# A nanobody against a spider SUEL-type lectin domain

The surface covered by this nanobody lay on a SUEL-type lectin domain-containing protein from Araneoidea. It ran across β-strands, adjoining loops and a small piece of helix, and mixed aromatic and aliphatic side chains with polar groups.

Target sequence: MRTEAIVCAPERRELALLTGTLRTFQVHACDGNDLQIECWPNTVINIYLAQYGRQVPSHQLCPPEGVTDGDLAMLNDTTDCLSTHALRTVEESCRDQRICNVKTSPQTFGYDPCPGVRKYAEVAYKCRPSE

Starting nanobody (VHH), 121 residues: QVQLVESGGGLVQAGGSLRLSCAASGFTLSTHMVHWYRQAPGKEREWVAAIDGRSGLTHYADSVKGRFTISRDNAKNTVYLQMNSLKPEDTAVYYCNVPIIKPGNTYDDYWGQGTQVTVSS

Co-folded model of the target and the binder:
């Protein structure tokens, strides 16, 4: 999924809090890596969306290690793999923190929705004022 | 190991300009958020600006918006703070800072030694 930052000129701090027009950020992390999120001082993380699984073919995101380019074209990818616990898990780790780290693995999300498939986490978040 | 070395501070007249540099080693700028802070005598350390290495987006404290610009050179692993229209109240020791995130939802906070900026009337 392509990340697109929506830039809104903040009118005033009070107005931004009331309207929720803060810029949305996206990050991803493959199985075995950490999902790392940081906001800047006087802001905190607000998780908007989180997904864990595989919804695109491996050549597009998080290819399995040790697989050559030719072999990637021949992979029989599962692309209907989705965890039902991703948002809750990420929110519990990150909400109202300035910095958080979530290990990307089936154990973190409570179960493996598609064993044998390298999965990834994707998170959309905002950095909102901490008051 | 992580090191941050600031340079470029000095004495400048009000209305003048300076460019600070923060040379980084032991981590890659393109994956971290790097900050500038400053501390004037008798005051608490104050956040000034940040650049997010992943997105390239920049953030500024209200007191410096429009006058200061944070930027980076990934090839040199260096972050810059261009300071224009300097005022006496910008007088401070300027520090660069990187929080490096660790497992267990913790982080190590790294600071440089600081560089003095003095703005005269």
């Amino acid at each position: 999924m392509r990340t697109e930052a929506i830039v809104c000129a903040p009118e005033r701090r009070e107005l931004a809090l009331l309207t929720g027009t803060l810029r949305t950020f996206q990050v991803h992390a493959c199985d075995g890596n950490d999902l790392q999120i940081e906001c800047w001082p006087n802001t905190v993380i607000n998780i908007y969306l989180a997904q864990y699984g595989r919804q695109v073919p491996s050549h597009q995101l998080c290819p399995p290690e040790g697989v050559t380019d030719g072999d990637l074209a021949m992979l029989n990818d599962t692309t209907d793999c989705l965890s039902t616990h991703a948002l809750r898990t990420v929110e519990e780790s990150c909400r109202d923190q300035r910095i958080c780290n979530v290990k990307t693995s089936p154990q973190t999300f409570g179960y493996d929705p598609c064993p044998g498939v390298r999965k990834y986490a994707e998170v959309a978040y905002k950095c909102r004022p901490s008051e | 190991q992580v090191q941050l070395v600031e340079s470029g501070g000095g004495l400048v007249q009000a209305g003048g300009s300076l460019r600070l540099s923060c040379a980084a080693s032991g981590f890659t700028l393109s994956t971290h958020m790097v900050h500038w802070y400053r501390q004037a005598p008798g005051k608490e350390r104050e956040w000034v600006a940040a650049i997010d290495g992943r997105s390239g987006l920049t953030h500024y404290a209200d007191s410096v918006k429009g006058r200061f610009t944070i930027s980076r050179d990934n090839a040199k692993n260096t972050v810059y703070l261009q300071m224009n229209s300097l005022k006496p109240e910008d007088t401070a020791v300027y520090y660069c800072n990187v929080p490096i995130i660790k497992p267990g939802n913790t982080y190590d906070d790294y600071w440089g030694q600081g560089t003095q900026v003095t703005v005269s009337s």

Residues are numbered sequentially along each chain, not by an antibody scheme. All structures were predicted, and every verdict on binding was computed from their interfaces rather than measured.

At the start, the binder's CDR1, CDR2 and framework Trp47 gathered around target Glu38, Trp40 and Pro41. CDR2 also reached target Arg23, Phe25 and Gln36, while CDR3 lay along Ile99 to Asn101. Each variant made one substitution in the running best, initially this design.

## 1. Asn105Asp

Binder Asn105, in CDR3, hydrogen-bonded to the backbone of target Ser93 and Asn101 and rested against Cys100. With aspartate there, predicted affinity fell sharply, and the model found no reliable pose. Aspartate keeps the shape but trades a hydrogen-bond donor for a negative charge, probably a poor match for backbone carbonyls.

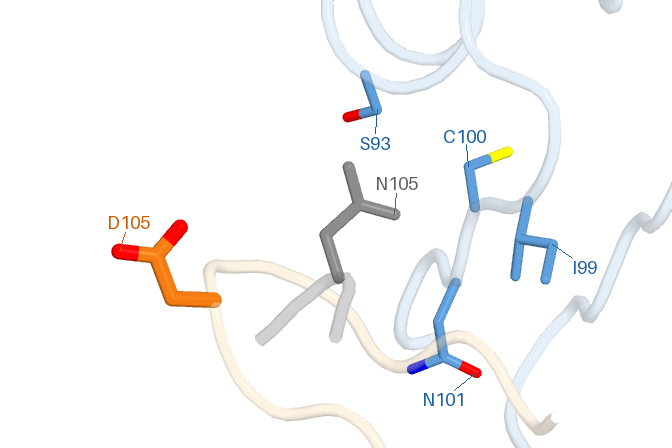
Asn105Asp near target Ser93, Ile99, Cys100 and Asn101, with the old side chain gray, the new one orange and the target's residues blue. Throughout, dashed lines are the polar contacts of just the one model drawn; the text follows the consensus of the predictions, so the two can differ.

## 2. His35Phe

In CDR1, His35 formed a hydrogen bond with target Glu38 and touched Pro41. The phenylalanine variant was far less likely to bind, by the model, and could not be placed with confidence. A larger, nonpolar ring may have left the glutamate covered but without a partner.

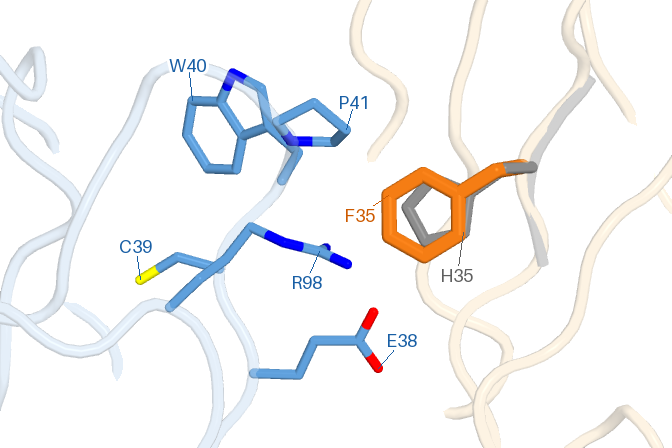
His35Phe beside target Glu38, Trp40 and Pro41.

## 3. Gly104Ser

Gly104 of CDR3 only grazed target Asn101. Serine brought a large fall in predicted affinity, with no dependable pose. So faint a contact does not explain this, but the loop may need a backbone conformation that glycine adopts more easily.

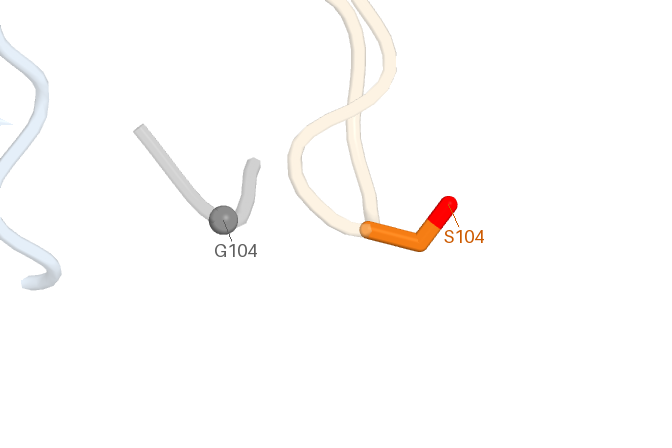
Close-up of Gly104Ser, with no target residue near enough to draw.

## 4. Gly104Leu

The same glycine, at the fringe of target Asn101, became leucine. This variant was much less likely to bind, by the model, and its placement was uncertain. Since a small polar group and a large nonpolar one fared alike, the loop may have had no room for any side chain here.

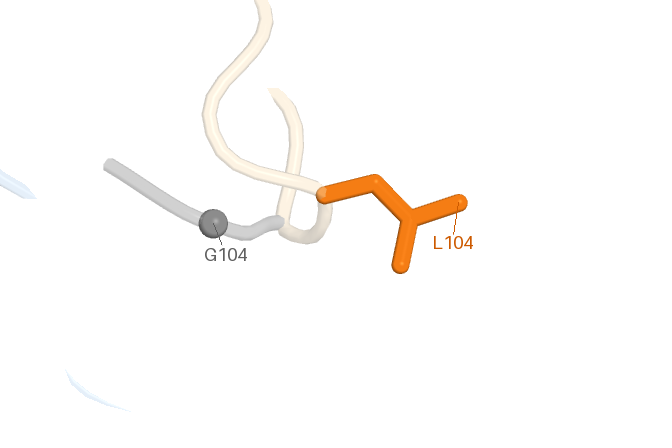
Close-up of Gly104Leu, with no target residue in range.

## 5. Leu57Ile

Leu57, in CDR2, lay against target Arg23 and Phe25. Predicted affinity rose sharply with isoleucine, and this variant became the running best. Ile57 kept the same partners, while the backbone of binder Ile101 gained a hydrogen bond to target Gln36. Branching nearer the backbone may have adjusted the fit on Phe25 and helped seat CDR3.

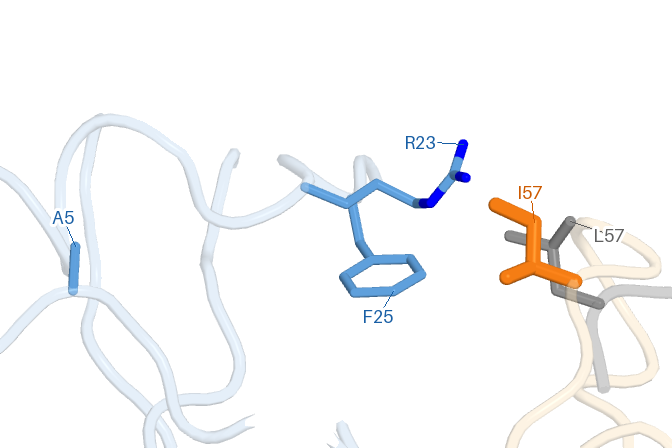
Leu57Ile beside target Arg23 and Phe25.

## 6. Ile57Thr

The new Ile57, resting on target Arg23 and Phe25, was exchanged for threonine. By the model, binding became far less likely, so isoleucine stayed. Thr57 still met Arg23 but lost Phe25. Both residues are β-branched, which suggests that nonpolar reach to the aromatic ring was needed as well.

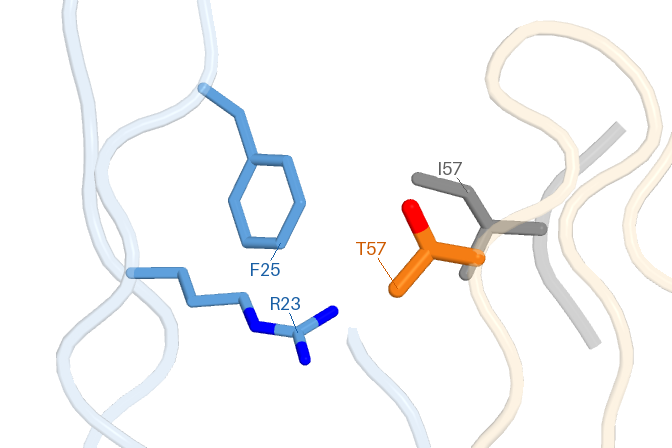
Ile57Thr with target Arg23 and Phe25.

## 7. Met33His

Met33 of CDR1 nestled against target Glu38 and Trp40. Histidine lowered predicted affinity greatly and left no trustworthy pose. A rigid, polar ring probably could not follow this surface as methionine's flexible chain did.

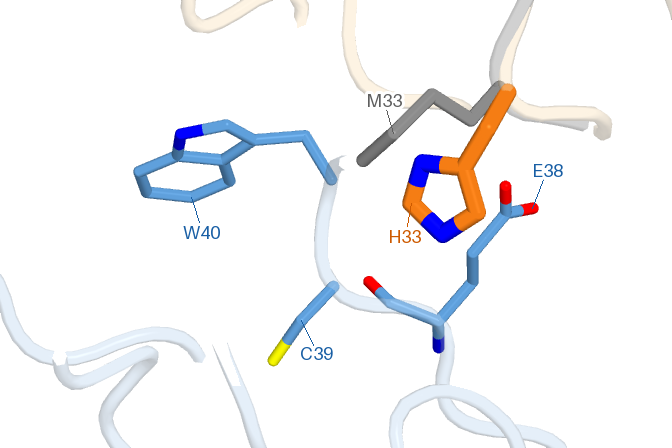
Met33His beside target Glu38, Cys39 and Trp40.

## 8. Ser55Thr

Ser55, in CDR2, brushed target Phe25. The threonine variant was far less likely to bind, by the model, which settled on no clear arrangement. The added methyl may have crowded the loop, though the contacts do not establish a cause.

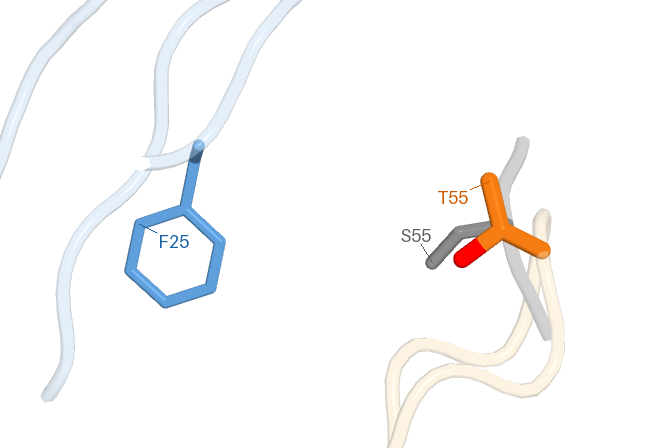
Ser55Thr near target Phe25.

## 9. Tyr107Leu

Tyr107 of CDR3 leaned on target Ile99. Predicted affinity dropped steeply with leucine, and the pose became unreliable. Leucine is also hydrophobic, so the breadth of the ring, or its support of the loop, may have been what mattered.

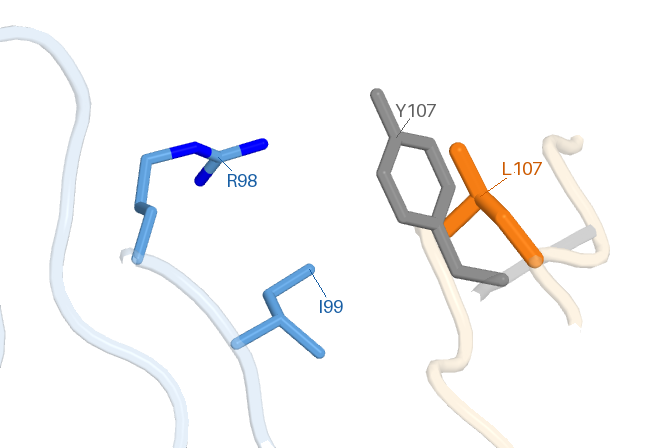
Tyr107Leu beside target Arg98 and Ile99.

## 10. Asn105His

Histidine replaced Asn105, which bridged the backbone of target Ser93 and Asn101 and touched Cys100. The model rated binding far less likely. His105 kept the Ser93 hydrogen bond and packed against Ser93 and Gln97, but lost Asn101 and Cys100. The binder shifted, and its Ile101 lost the bond to target Gln36. Together with the aspartate result, this suggested that the site needed both the size and the bonding pattern of a small amide.

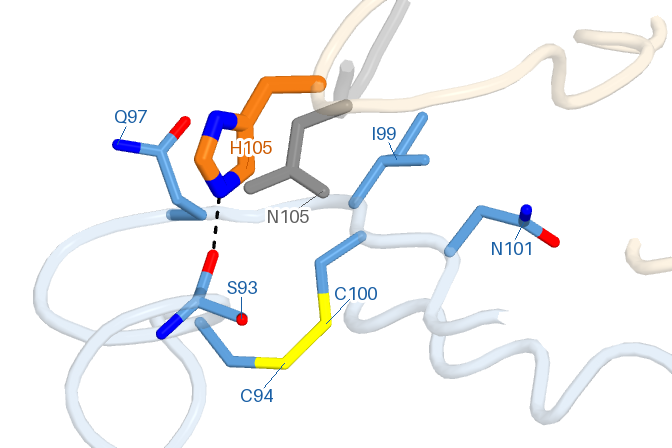
Asn105His among target Ser93, Gln97, Cys100 and Asn101.

## 11. Lys102Arg

Lys102, in CDR3, had only a glancing contact with target Asn101. Arginine caused a large fall in predicted affinity. Its contact was equally faint, but the binder moved on the target. Keeping the positive charge was not enough, and the contacts do not show why.

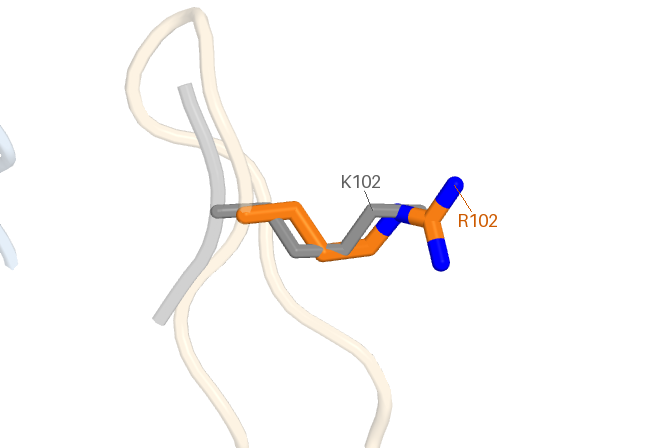
Close-up of Lys102Arg, with no target residue near enough to draw.

## 12. Ala50Tyr

Ala50 of CDR2 had no consistent contact with the target. With tyrosine, the nanobody was much less likely to bind, by the model, and had no convincing pose. The large ring may have intruded where neighboring binder residues met target Trp40 and Pro41.

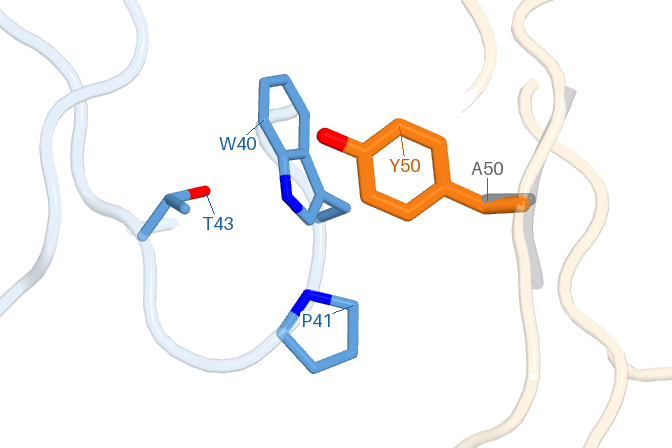
Ala50Tyr near target Trp40, Pro41 and Thr43.

## 13. Pro99Leu

Binder Pro99, at the start of CDR3, sat against target Ile99. Leucine raised predicted affinity, and the variant, which retained Ile57, became the running best. Leu99 packed against target Glu38 instead, and binder Arg54 gained contact with target Val27. The longer side chain may have filled space along the glutamate's carbon chain, though freeing the backbone from proline's ring could also have helped.

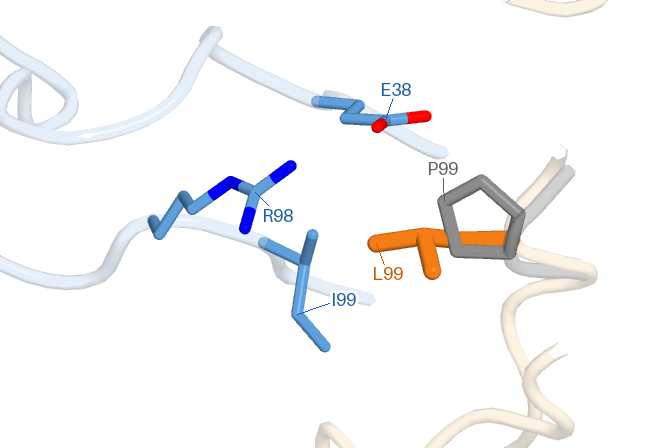
Pro99Leu among target Glu38, Arg98 and Ile99.

## 14. Met33Ile

In the running best, Met33 lay across target Glu38, Cys39 and Trp40. Changing it to isoleucine sent predicted affinity far down, and no pose was well supported. Nonpolar character alone was apparently insufficient, perhaps because isoleucine is shorter and bulkier near the backbone.

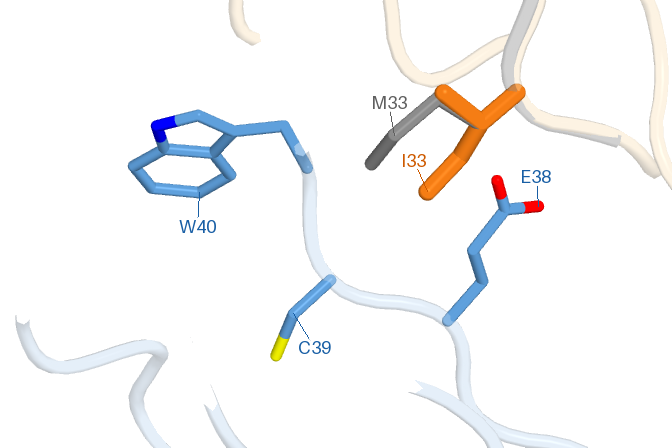
Met33Ile beside target Glu38, Cys39 and Trp40.

## 15. Asp52Pro

Asp52, in CDR2, only skimmed target Phe25. The proline variant was less likely to bind, by the model. Pro52 remained at the edge of Phe25, but binder Arg54 lost its contact with target Val27. Proline may have reshaped the loop, or removed polar support that the aspartate gave it.

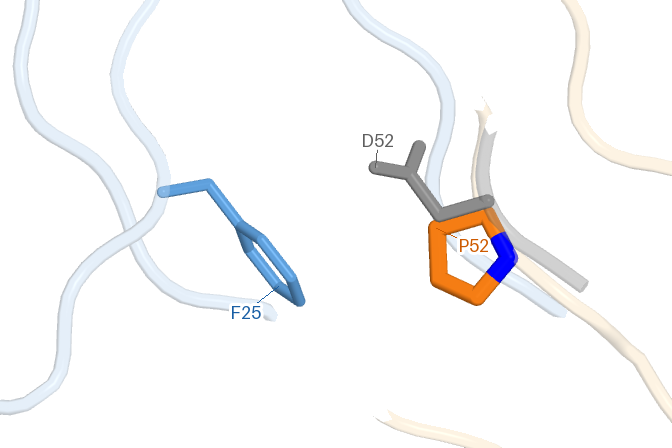
Asp52Pro near target Phe25.

## 16. Lys102Ser

Lys102, now lightly touching target Gln36 and Asn101, was shortened to serine. Predicted affinity fell heavily, and the model could not place the binder reliably. Neither arginine nor serine stood in for lysine, hinting at a role in the loop that its sparse contacts did not reveal.

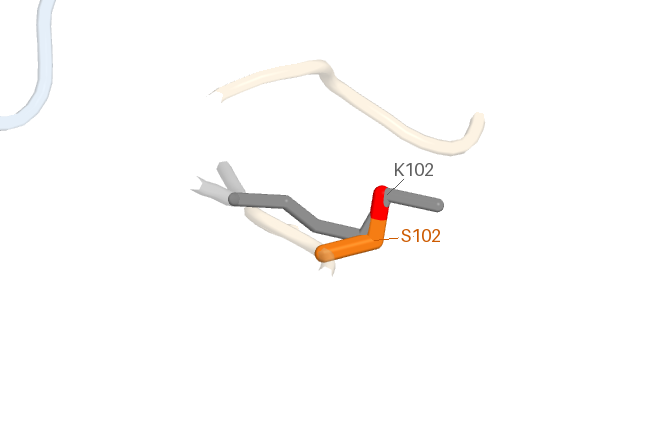
Close-up of Lys102Ser, with no target residue in range.

## 17. Met33Val

Valine took the place of Met33 against target Glu38, Cys39 and Trp40. By the model, this variant was far less likely to bind, and its pose was unresolved. Histidine, isoleucine and valine all lack methionine's long, unbranched chain, the likeliest reason that none suited this site.

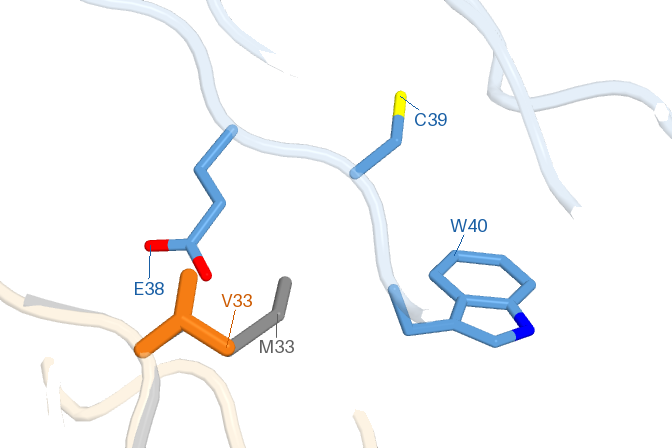
Met33Val beside target Glu38, Cys39 and Trp40.

## What the target wants from a binder

The best design carried Leu57Ile and Pro99Leu. It had a confidently predicted interface and was far more likely to bind, by the model, than the starting nanobody.

Final sequence: QVQLVESGGGLVQAGGSLRLSCAASGFTLSTHMVHWYRQAPGKEREWVAAIDGRSGITHYADSVKGRFTISRDNAKNTVYLQMNSLKPEDTAVYYCNVLIIKPGNTYDDYWGQGTQVTVSS

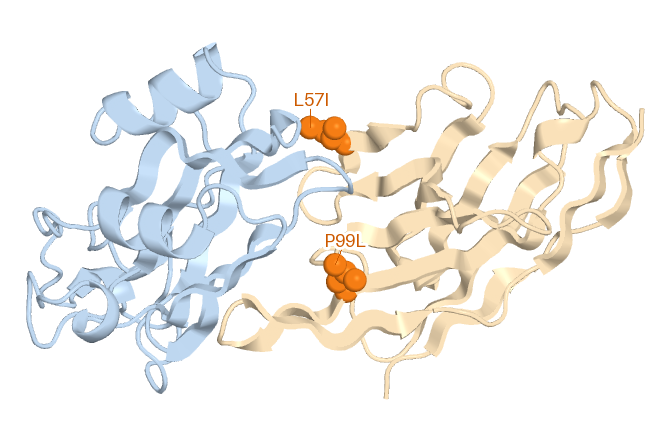
The final complex, with the target pale blue, the binder pale orange and the side chains that differ from the start as orange spheres.

Around target Glu38, Trp40 and Pro41, the predictions favored a long, flexible methionine at binder position 33, a hydrogen-bonding histidine at 35 and a nonpolar leucine at 99. Binder Trp47 and His59 also packed against Trp40, but were never varied. Against target Phe25, isoleucine at binder position 57 was preferred to leucine or threonine.

In CDR3, the predictions favored a small neutral amide at 105 for the backbone of target Ser93 and Asn101, and tyrosine's ring at 107 over target Ile99. Binder Ile101, also untested, bonded through its backbone to target Gln36.

The predictions argued against added bulk at binder Ala50, Ser55 and Gly104, against proline at 52, and against replacing Lys102. These residues touched the target lightly, if at all, yet even conservative substitutions among them lowered predicted affinity sharply.